A lone tyrosine on a strand stands out in this otherwise mostly helical site, where hydrophobic side chains lie beside a run of acidic ones. The target is a type II toxin-antitoxin system RelE/ParE family toxin from Bacillota, and the binder is a 117-residue nanobody. All structures and binding effects here are computed estimates, with no experimental test behind them.

Target sequence: MSKYRLIYLPLFQEDLRNAAVYISTVLNNPEAADRLVDKTEKAILNRSESLPGAYQKFPSRHDRKHPYYKIQVEKYGVYYVVYDTEDGPVMEVRRFLHDFQNRSNYL

Starting nanobody: EVQLVESGGGLVQPGRSLTLSCAASGFTSSIKAMGWYRQAPGKQRELVAAIGRLFSYDADSVKGRFTISRDNAKNSIYLQMNSLRPEDTALYYCAASLRYSIRDLYWGQGTQVTVSS

Co-folded model of the target and the binder:
Amino acid sequence: MSKYRLIYLPLFQEDLRNAAVYISTVLNNPEAADRLVDKTEKAILNRSESLPGAYQKFPSRHDRKHPYYKIQVEKYGVYYVVYDTEDGPVMEVRRFLHDFQNRSNYL
Amino acid sequence: EVQLVESGGGLVQPGRSLTLSCAASGFTSSIKAMGWYRQAPGKQRELVAAIGRLFSYDADSVKGRFTISRDNAKNSIYLQMNSLRPEDTALYYCAASLRYSIRDLYWGQGTQVTVSS
């Protein structure tokens, strides 16, 4: 099967860090923060191994060149695109947004 | 069992830079995060910066001056310390965690950083 190369954008890393820090420190629940990060990592790895471009597209008018795809992790979405390069296919993980965020500002 | 070896400490003048290195060996596949702590004389050990597979953290006191980075191929992390100040003088410890919330730490032996005229 094709092996997708994972790229994590800095904005995704910042999104995930902010969520984890908030849960750990503001909500005083470091165990829930650990679980969220673990689930998120596992979900991304599993998706990268299971034809990430074969899932239902997430609607967005800002990125028609590369449609967005979404992985649901608890109350958050992981938003990614896929594309081909000379070195093979890429799954580029772009954002980690809570379900209630105004996602049109970020996608 | 995880073993951590630090290097790069030394005596430097204020305003100069140092790079600390920490190499992990042993059972490294279980490490979720690694980081740097420091302990100045008479003070409690404090987290300076940490880095995991998906994100990093740095303390407010060093934000903008220190940068943590990771080399997965070498199982190593680095701390680039710029614009060093006398209050950065401390014993710097590498630490590794089996959890993203930085708990159940494995520790290195420490490397001394002294900033003085």

Numbering runs sequentially along each chain, with no antibody scheme. Each candidate is built on the baseline, meaning the best design so far, and every swap is in the nanobody.

The first candidate is S101V, in CDR3. The starting design cannot be placed reliably on the target, so Ser101 has no assignable contacts. With the swap, the complex is predicted to form about as readily, and serine stays. Val101 lies against target Ser24, Ala33 and Asp34, with a backbone hydrogen bond to Asp34, but these plausible contacts bring no clear advantage.

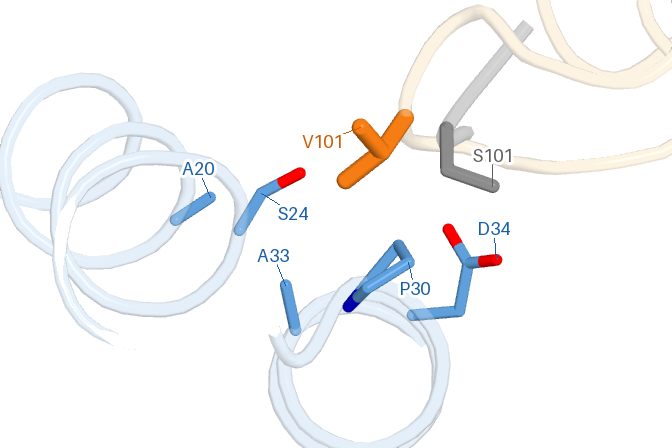
S101V near target Ser24, Ala33 and Asp34, with the old side chain gray, the new one orange and target residues blue. Here and below, any dashes link polar atoms that lie close in one sampled model; the discussion ignores those that don't recur across predictions.

F55A trims a CDR2 phenylalanine whose partners are likewise unknown. Modelled binding moves downward, so the ring is kept. The variant has no dependable placement either, and a loss of useful hydrophobic surface is only a guess.

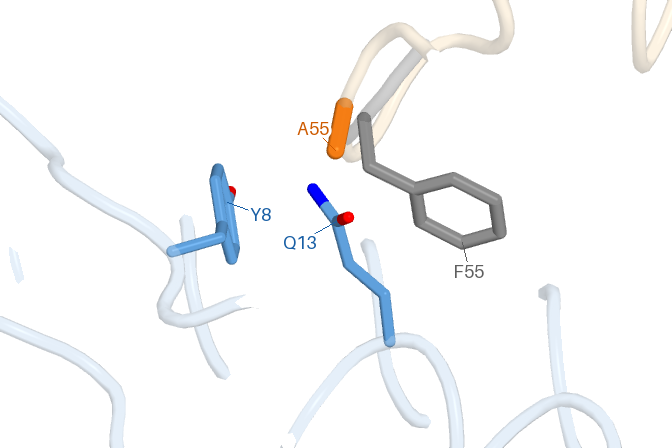
F55A near target Tyr8 and Gln13, with the old binder laid onto the new pose.

L98S replaces a CDR3 leucine, again without assignable contacts, with a small polar residue. Predicted binding improves, and this becomes the baseline. The nanobody can now be placed, yet Ser98 makes no consistent contact with the target. Any benefit is probably indirect, perhaps through loop shape.

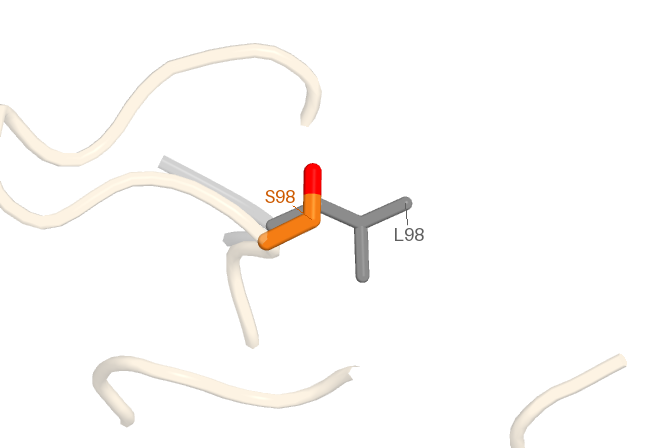
L98S, with no target residue close enough to draw.

G52F puts a large ring on a CDR2 glycine that has no regular target partner. In the model it looks like a worse binder than the baseline and is dropped. Its placement becomes uncertain, so contacts cannot explain the result, though the loop as it stands may accommodate the bulk poorly.

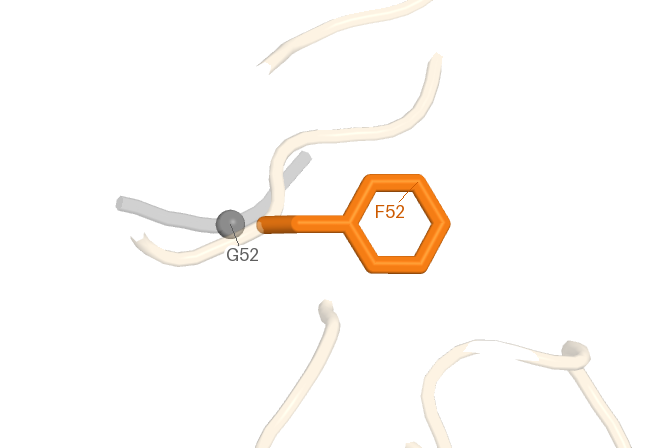
G52F, with no target residue within drawing range.

L54Q+S101V changes both loops. Binder Leu54 rests on target Tyr8, Leu16 and Glu41, while Ser101 hydrogen bonds to target Asp34. The pair is predicted to enhance affinity and is carried forward.

The pose shifts. Gln54 stays against target Tyr8 and Glu41, and Val101 covers target Ala20, Val21 and Ser24, a patch well suited to a small hydrophobe. Binder Phe55 moves from target Gln13 and Arg17 toward Tyr8 and Phe12, and binder Lys32 trades its salt bridge with target Asp38 for packing on Asp34. Better hydrophobic matching is a reasonable inference, but neither swap gets sole credit, since S101V alone was neutral on a different baseline.

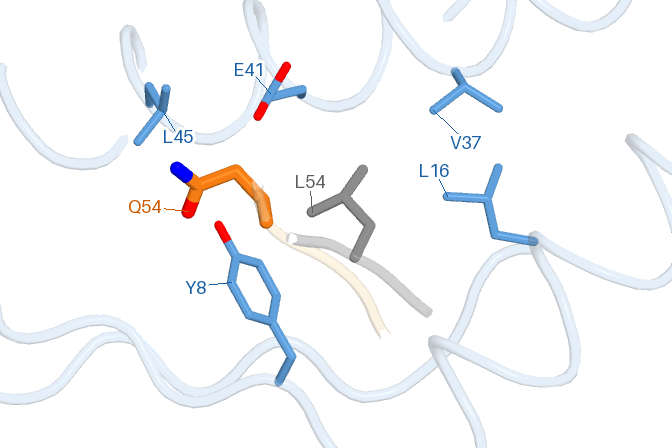
L54Q among target Tyr8, Leu16, Val37 and Glu41.

R99S shortens a CDR3 arginine that lies against target Pro30 and Glu31 and forms salt bridges with Glu31 and Asp34. The complex is expected to form less readily, so arginine stays. Ser99 manages just a hydrogen bond to target Asp34. Binder Lys32 regains its bridge to target Asp38, but such adjustments apparently fail to replace arginine's charge and reach.

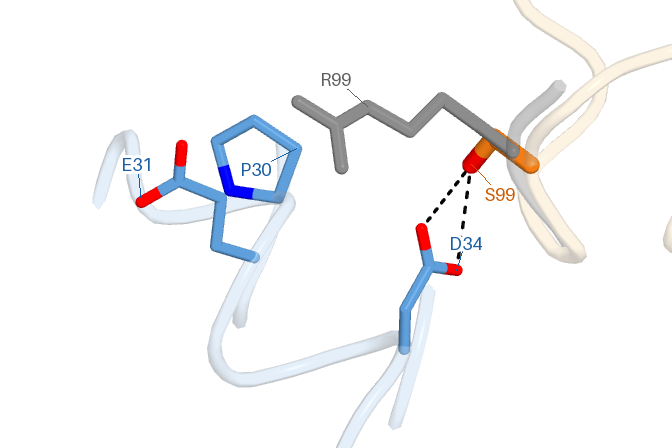
R99S beside target Pro30, Glu31 and Asp34.

R99Y replaces the same salt-bridging arginine with a large neutral ring. Computed binding moves downward, and the baseline holds. Tyr99 touches target Pro30 and Asp34, while binder Lys32 takes up a salt bridge to that aspartate. Since small and large neutral residues both fall short, positive charge is probably what matters here.

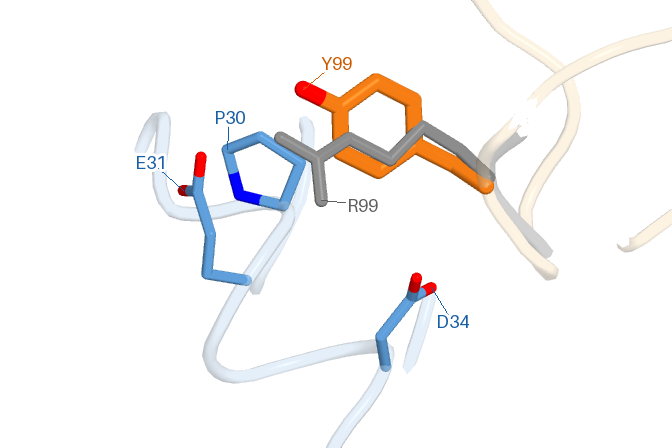
R99Y beside target Pro30, Glu31 and Asp34.

F55Y+S56G+Y57N rewrites a stretch of CDR2. Phe55 nestles among target Tyr8, Phe12, Leu16, Val37, Glu41 and Ile44. Binder Ser56 has a backbone hydrogen bond to target Gln13, and binder Tyr57 leans on target Arg17. Predicted binding deteriorates sharply, and the set is discarded. No reliable pose remains. A hydroxyl in a greasy pocket, a looser backbone and lost aromatic packing could each contribute.

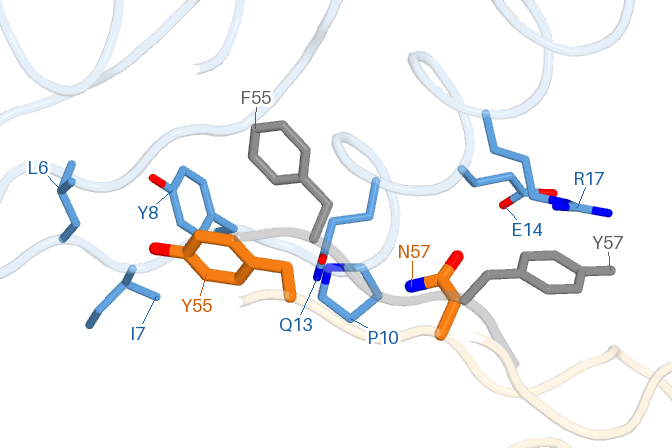
F55Y and Y57N laid onto the earlier design's pose, near target Tyr8, Gln13, Glu14 and Arg17.

R53G removes a CDR2 side chain that forms salt bridges with target Asp38 and Glu41. The modelled variant looks like a far worse binder and is not kept. It cannot be placed with confidence, which suggests that this version of the loop depends on those bridges or tolerates glycine's flexibility badly.

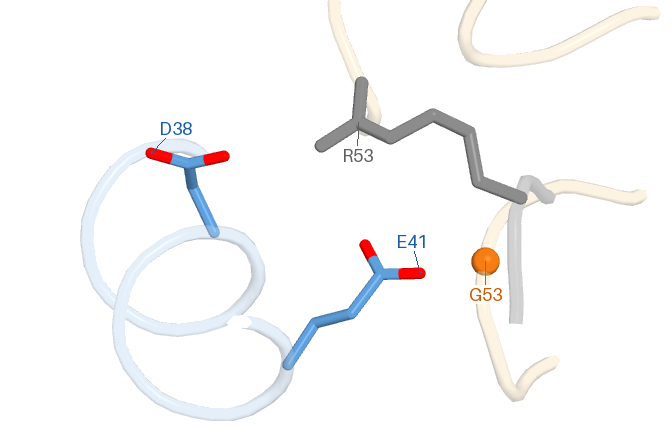
R53G beside target Asp38 and Glu41.

Y100F removes only a hydroxyl from CDR3. Tyr100 lies along target Asp34, Val37 and Asp38, with a backbone hydrogen bond to Asp34 and a further hydrogen bond to Asp38. The prediction is a large drop in affinity, so tyrosine stays. There is no trustworthy pose to inspect, but a bare ring may be a poor neighbor for that carboxylate.

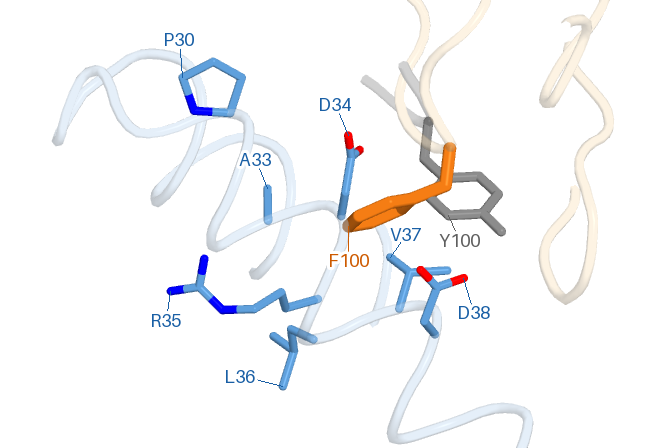
Y100F laid onto the earlier design's pose, near target Asp34, Val37 and Asp38.

S56G+R99G+R103S alters the serine bonded to target Gln13, the arginine paired with target Glu31 and Asp34, and CDR3 Arg103, which hydrogen bonds to target Ser24 and touches Pro30. The complex is predicted to form far less readily, and the baseline is unchanged. The pose is no longer dependable. Losing two arginines facing an acidic target is a likely burden, although the new glycines could matter too.

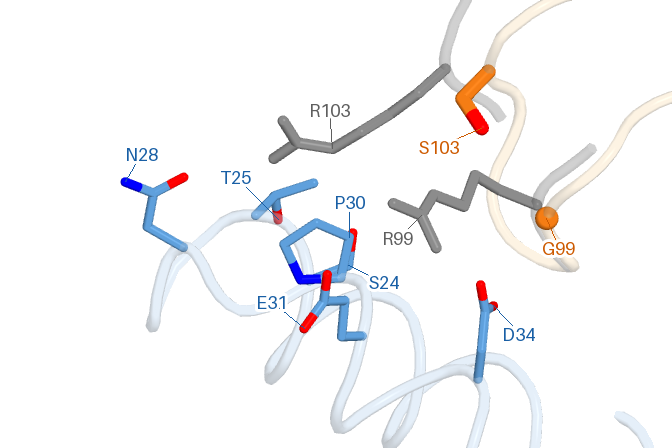
R99G and R103S near target Ser24, Pro30, Glu31 and Asp34.

G52F now comes up on the baseline carrying L54Q+S101V, where Gly52 still lacks a steady partner. Modelled binding moves upward, and the swap is adopted. Phe52 reaches target Val37, and binder Lys32 forms a salt bridge with target Asp34. The intervening pose shift has presumably given the ring somewhere to sit, so the earlier verdict applied only to its own background.

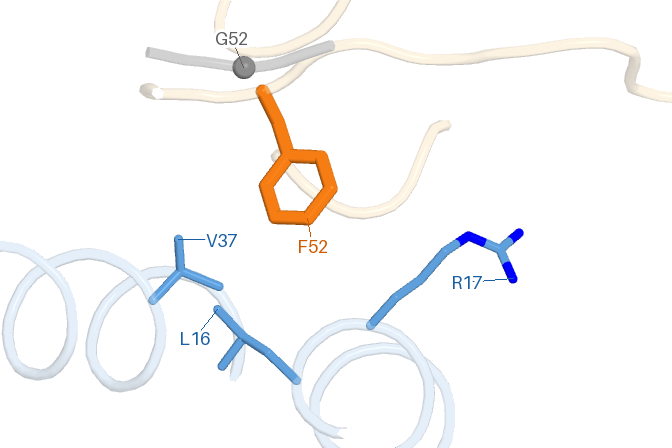
G52F near target Leu16, Arg17 and Val37.

S56T adds a methyl group to the CDR2 residue that has a backbone hydrogen bond to target Gln13. Computed binding deteriorates greatly, and serine is retained. Without a reliable placement, contacts offer no explanation. A branched side chain may fit this particular loop badly.

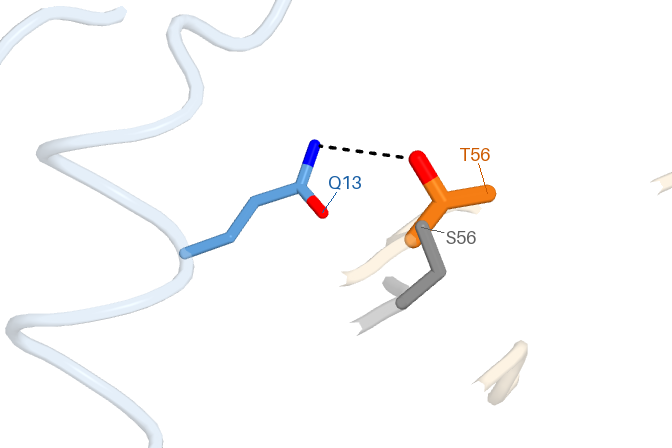
S56T beside target Gln13.

F55H changes the ring surrounded by target Tyr8, Phe12, Gln13, Leu16, Val37 and Glu41. In the prediction it looks like a much worse binder and is set aside. The pose becomes uncertain. Histidine is smaller and more polar, and together with the alanine and tyrosine candidates this suggests a pocket that prefers a full, nonpolar ring.

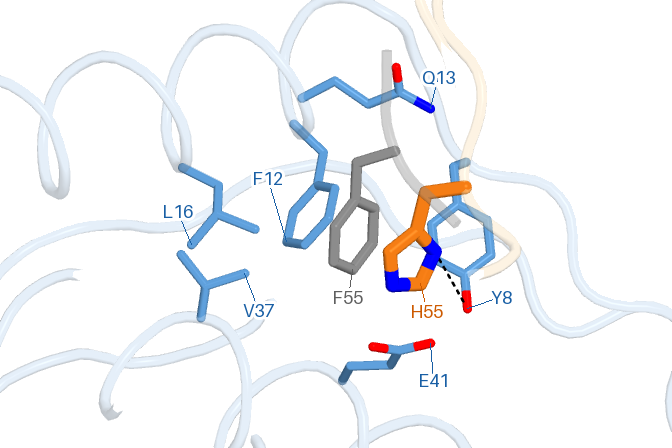
F55H among target Tyr8, Phe12, Leu16 and Val37.

R53G is tried again, now next to Phe52. Here Arg53 touches target Glu41 and forms a salt bridge only with it. The swap is predicted to enhance affinity and joins the baseline. Gly53 merely grazes target Glu41, but binder Gln54 gains a hydrogen bond to that glutamate while leaving target Tyr8. Binder Phe52 moves from target Val37 onto Leu16 and Arg17. Plausibly the arginine has less to contribute by now, and glycine lets its neighbors settle.

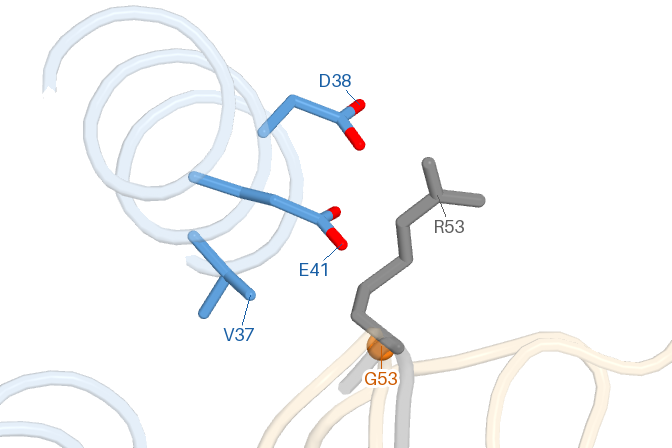
R53G near target Val37, Asp38 and Glu41.

F52I+S56T+R99S changes the ring on target Leu16 and Arg17, the serine bonded to target Gln13, and the arginine on target Pro30 and Asp34. The complex is expected to form far less readily, so none is kept. Ile52 finds no steady partner, Thr56 only brushes target Gln13, and Ser99 offers target Asp34 a hydrogen bond in place of a salt bridge. Binder Phe55 and Val101 also lose target Val37 and Val21, respectively. The cost may well be shared among the swaps.

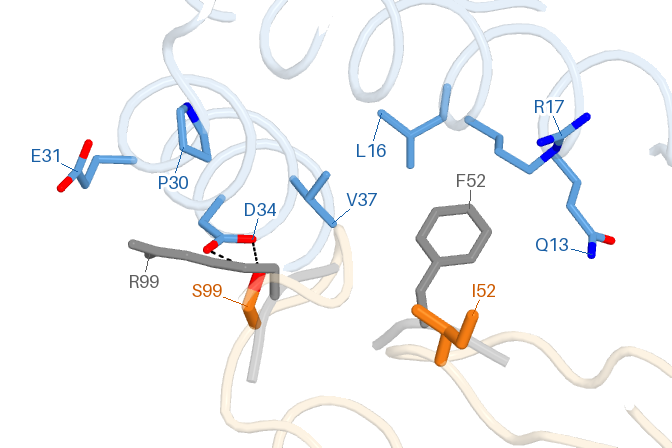
R99S and F52I with target Leu16, Arg17, Pro30 and Asp34.

Y100V shrinks the tyrosine that lies on target Asp34, Val37 and Asp38 and hydrogen bonds to Asp38. Modelled binding moves neither clearly up nor down, and tyrosine stays. Val100 keeps the backbone bond to target Asp34 and sits against Ala33, Asp34 and Val37, while binder Phe52 also picks up target Val37. The hydroxyl therefore seems dispensable here. Valine may avoid phenylalanine's problem by stopping short of target Asp38, although the two were tried on different baselines.

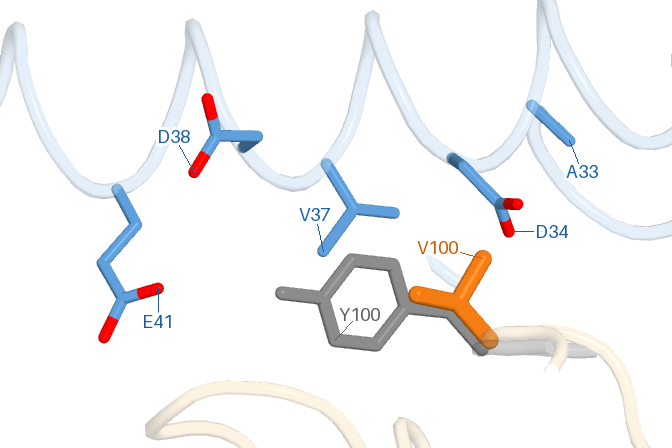
Y100V near target Ala33, Asp34, Val37 and Asp38.

S56T+S98L+I102L combines a CDR2 swap with two in CDR3. Ser56 has its backbone bond to target Gln13, binder Ser98 hardly reaches target Asp34, and binder Ile102 has no consistent contact. Predicted binding improves, and all three are adopted. Thr56 keeps the backbone bond and adds another hydrogen bond to target Gln13, while the leucines gain no contacts. The new bond may help, but S56T alone was very costly before R53G, so the background or its companion swaps probably matter. Contacts do not explain why leucine is now acceptable at position 98.

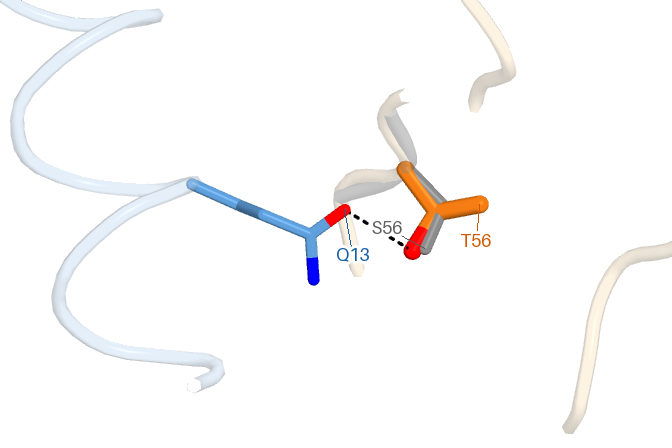
S56T next to target Gln13.

The best design overall is thus G52F+R53G+L54Q+S56T+S101V+I102L, with position 98 back at its original leucine. It has a confidently modelled interface and is predicted to bind far better than the start.

Final nanobody: EVQLVESGGGLVQPGRSLTLSCAASGFTSSIKAMGWYRQAPGKQRELVAAIFGQFTYDADSVKGRFTISRDNAKNSIYLQMNSLRPEDTALYYCAASLRYVLRDLYWGQGTQVTVSS

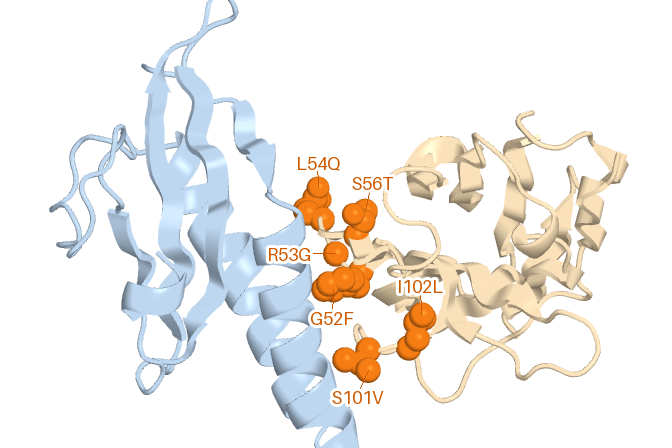
The whole final complex, with the target pale blue, the binder pale orange and side chains that differ from the start as orange spheres.

For this target, the predictions favor an aromatic CDR2. Binder Phe55 fills the pocket around target Tyr8, Phe12, Leu16, Val37 and Ile44, binder Phe52 covers target Leu16 and Arg17, and binder Tyr57 also rests on that arginine. Polar residues line the rim, with binder Gln54 and Thr56 hydrogen bonding to target Glu41 and Gln13, respectively. Glycine at binder position 53 is favored only with Phe52 in place.

In CDR3, they favor a positive Arg99 facing target Asp34 and either tyrosine or valine at position 100, with its backbone bond to the same aspartate. The preferred design also sets a compact hydrophobe, Val101, on target Ala20 and Val21, and binder Arg103 against target Ser24 and Pro30.

They argue against a small or polar residue at binder position 55, a neutral one at 99 and phenylalanine at 100. Positions 52, 53 and 56 are best judged together with the rest of the binder, because the predicted effect of a swap there depends on what else is present.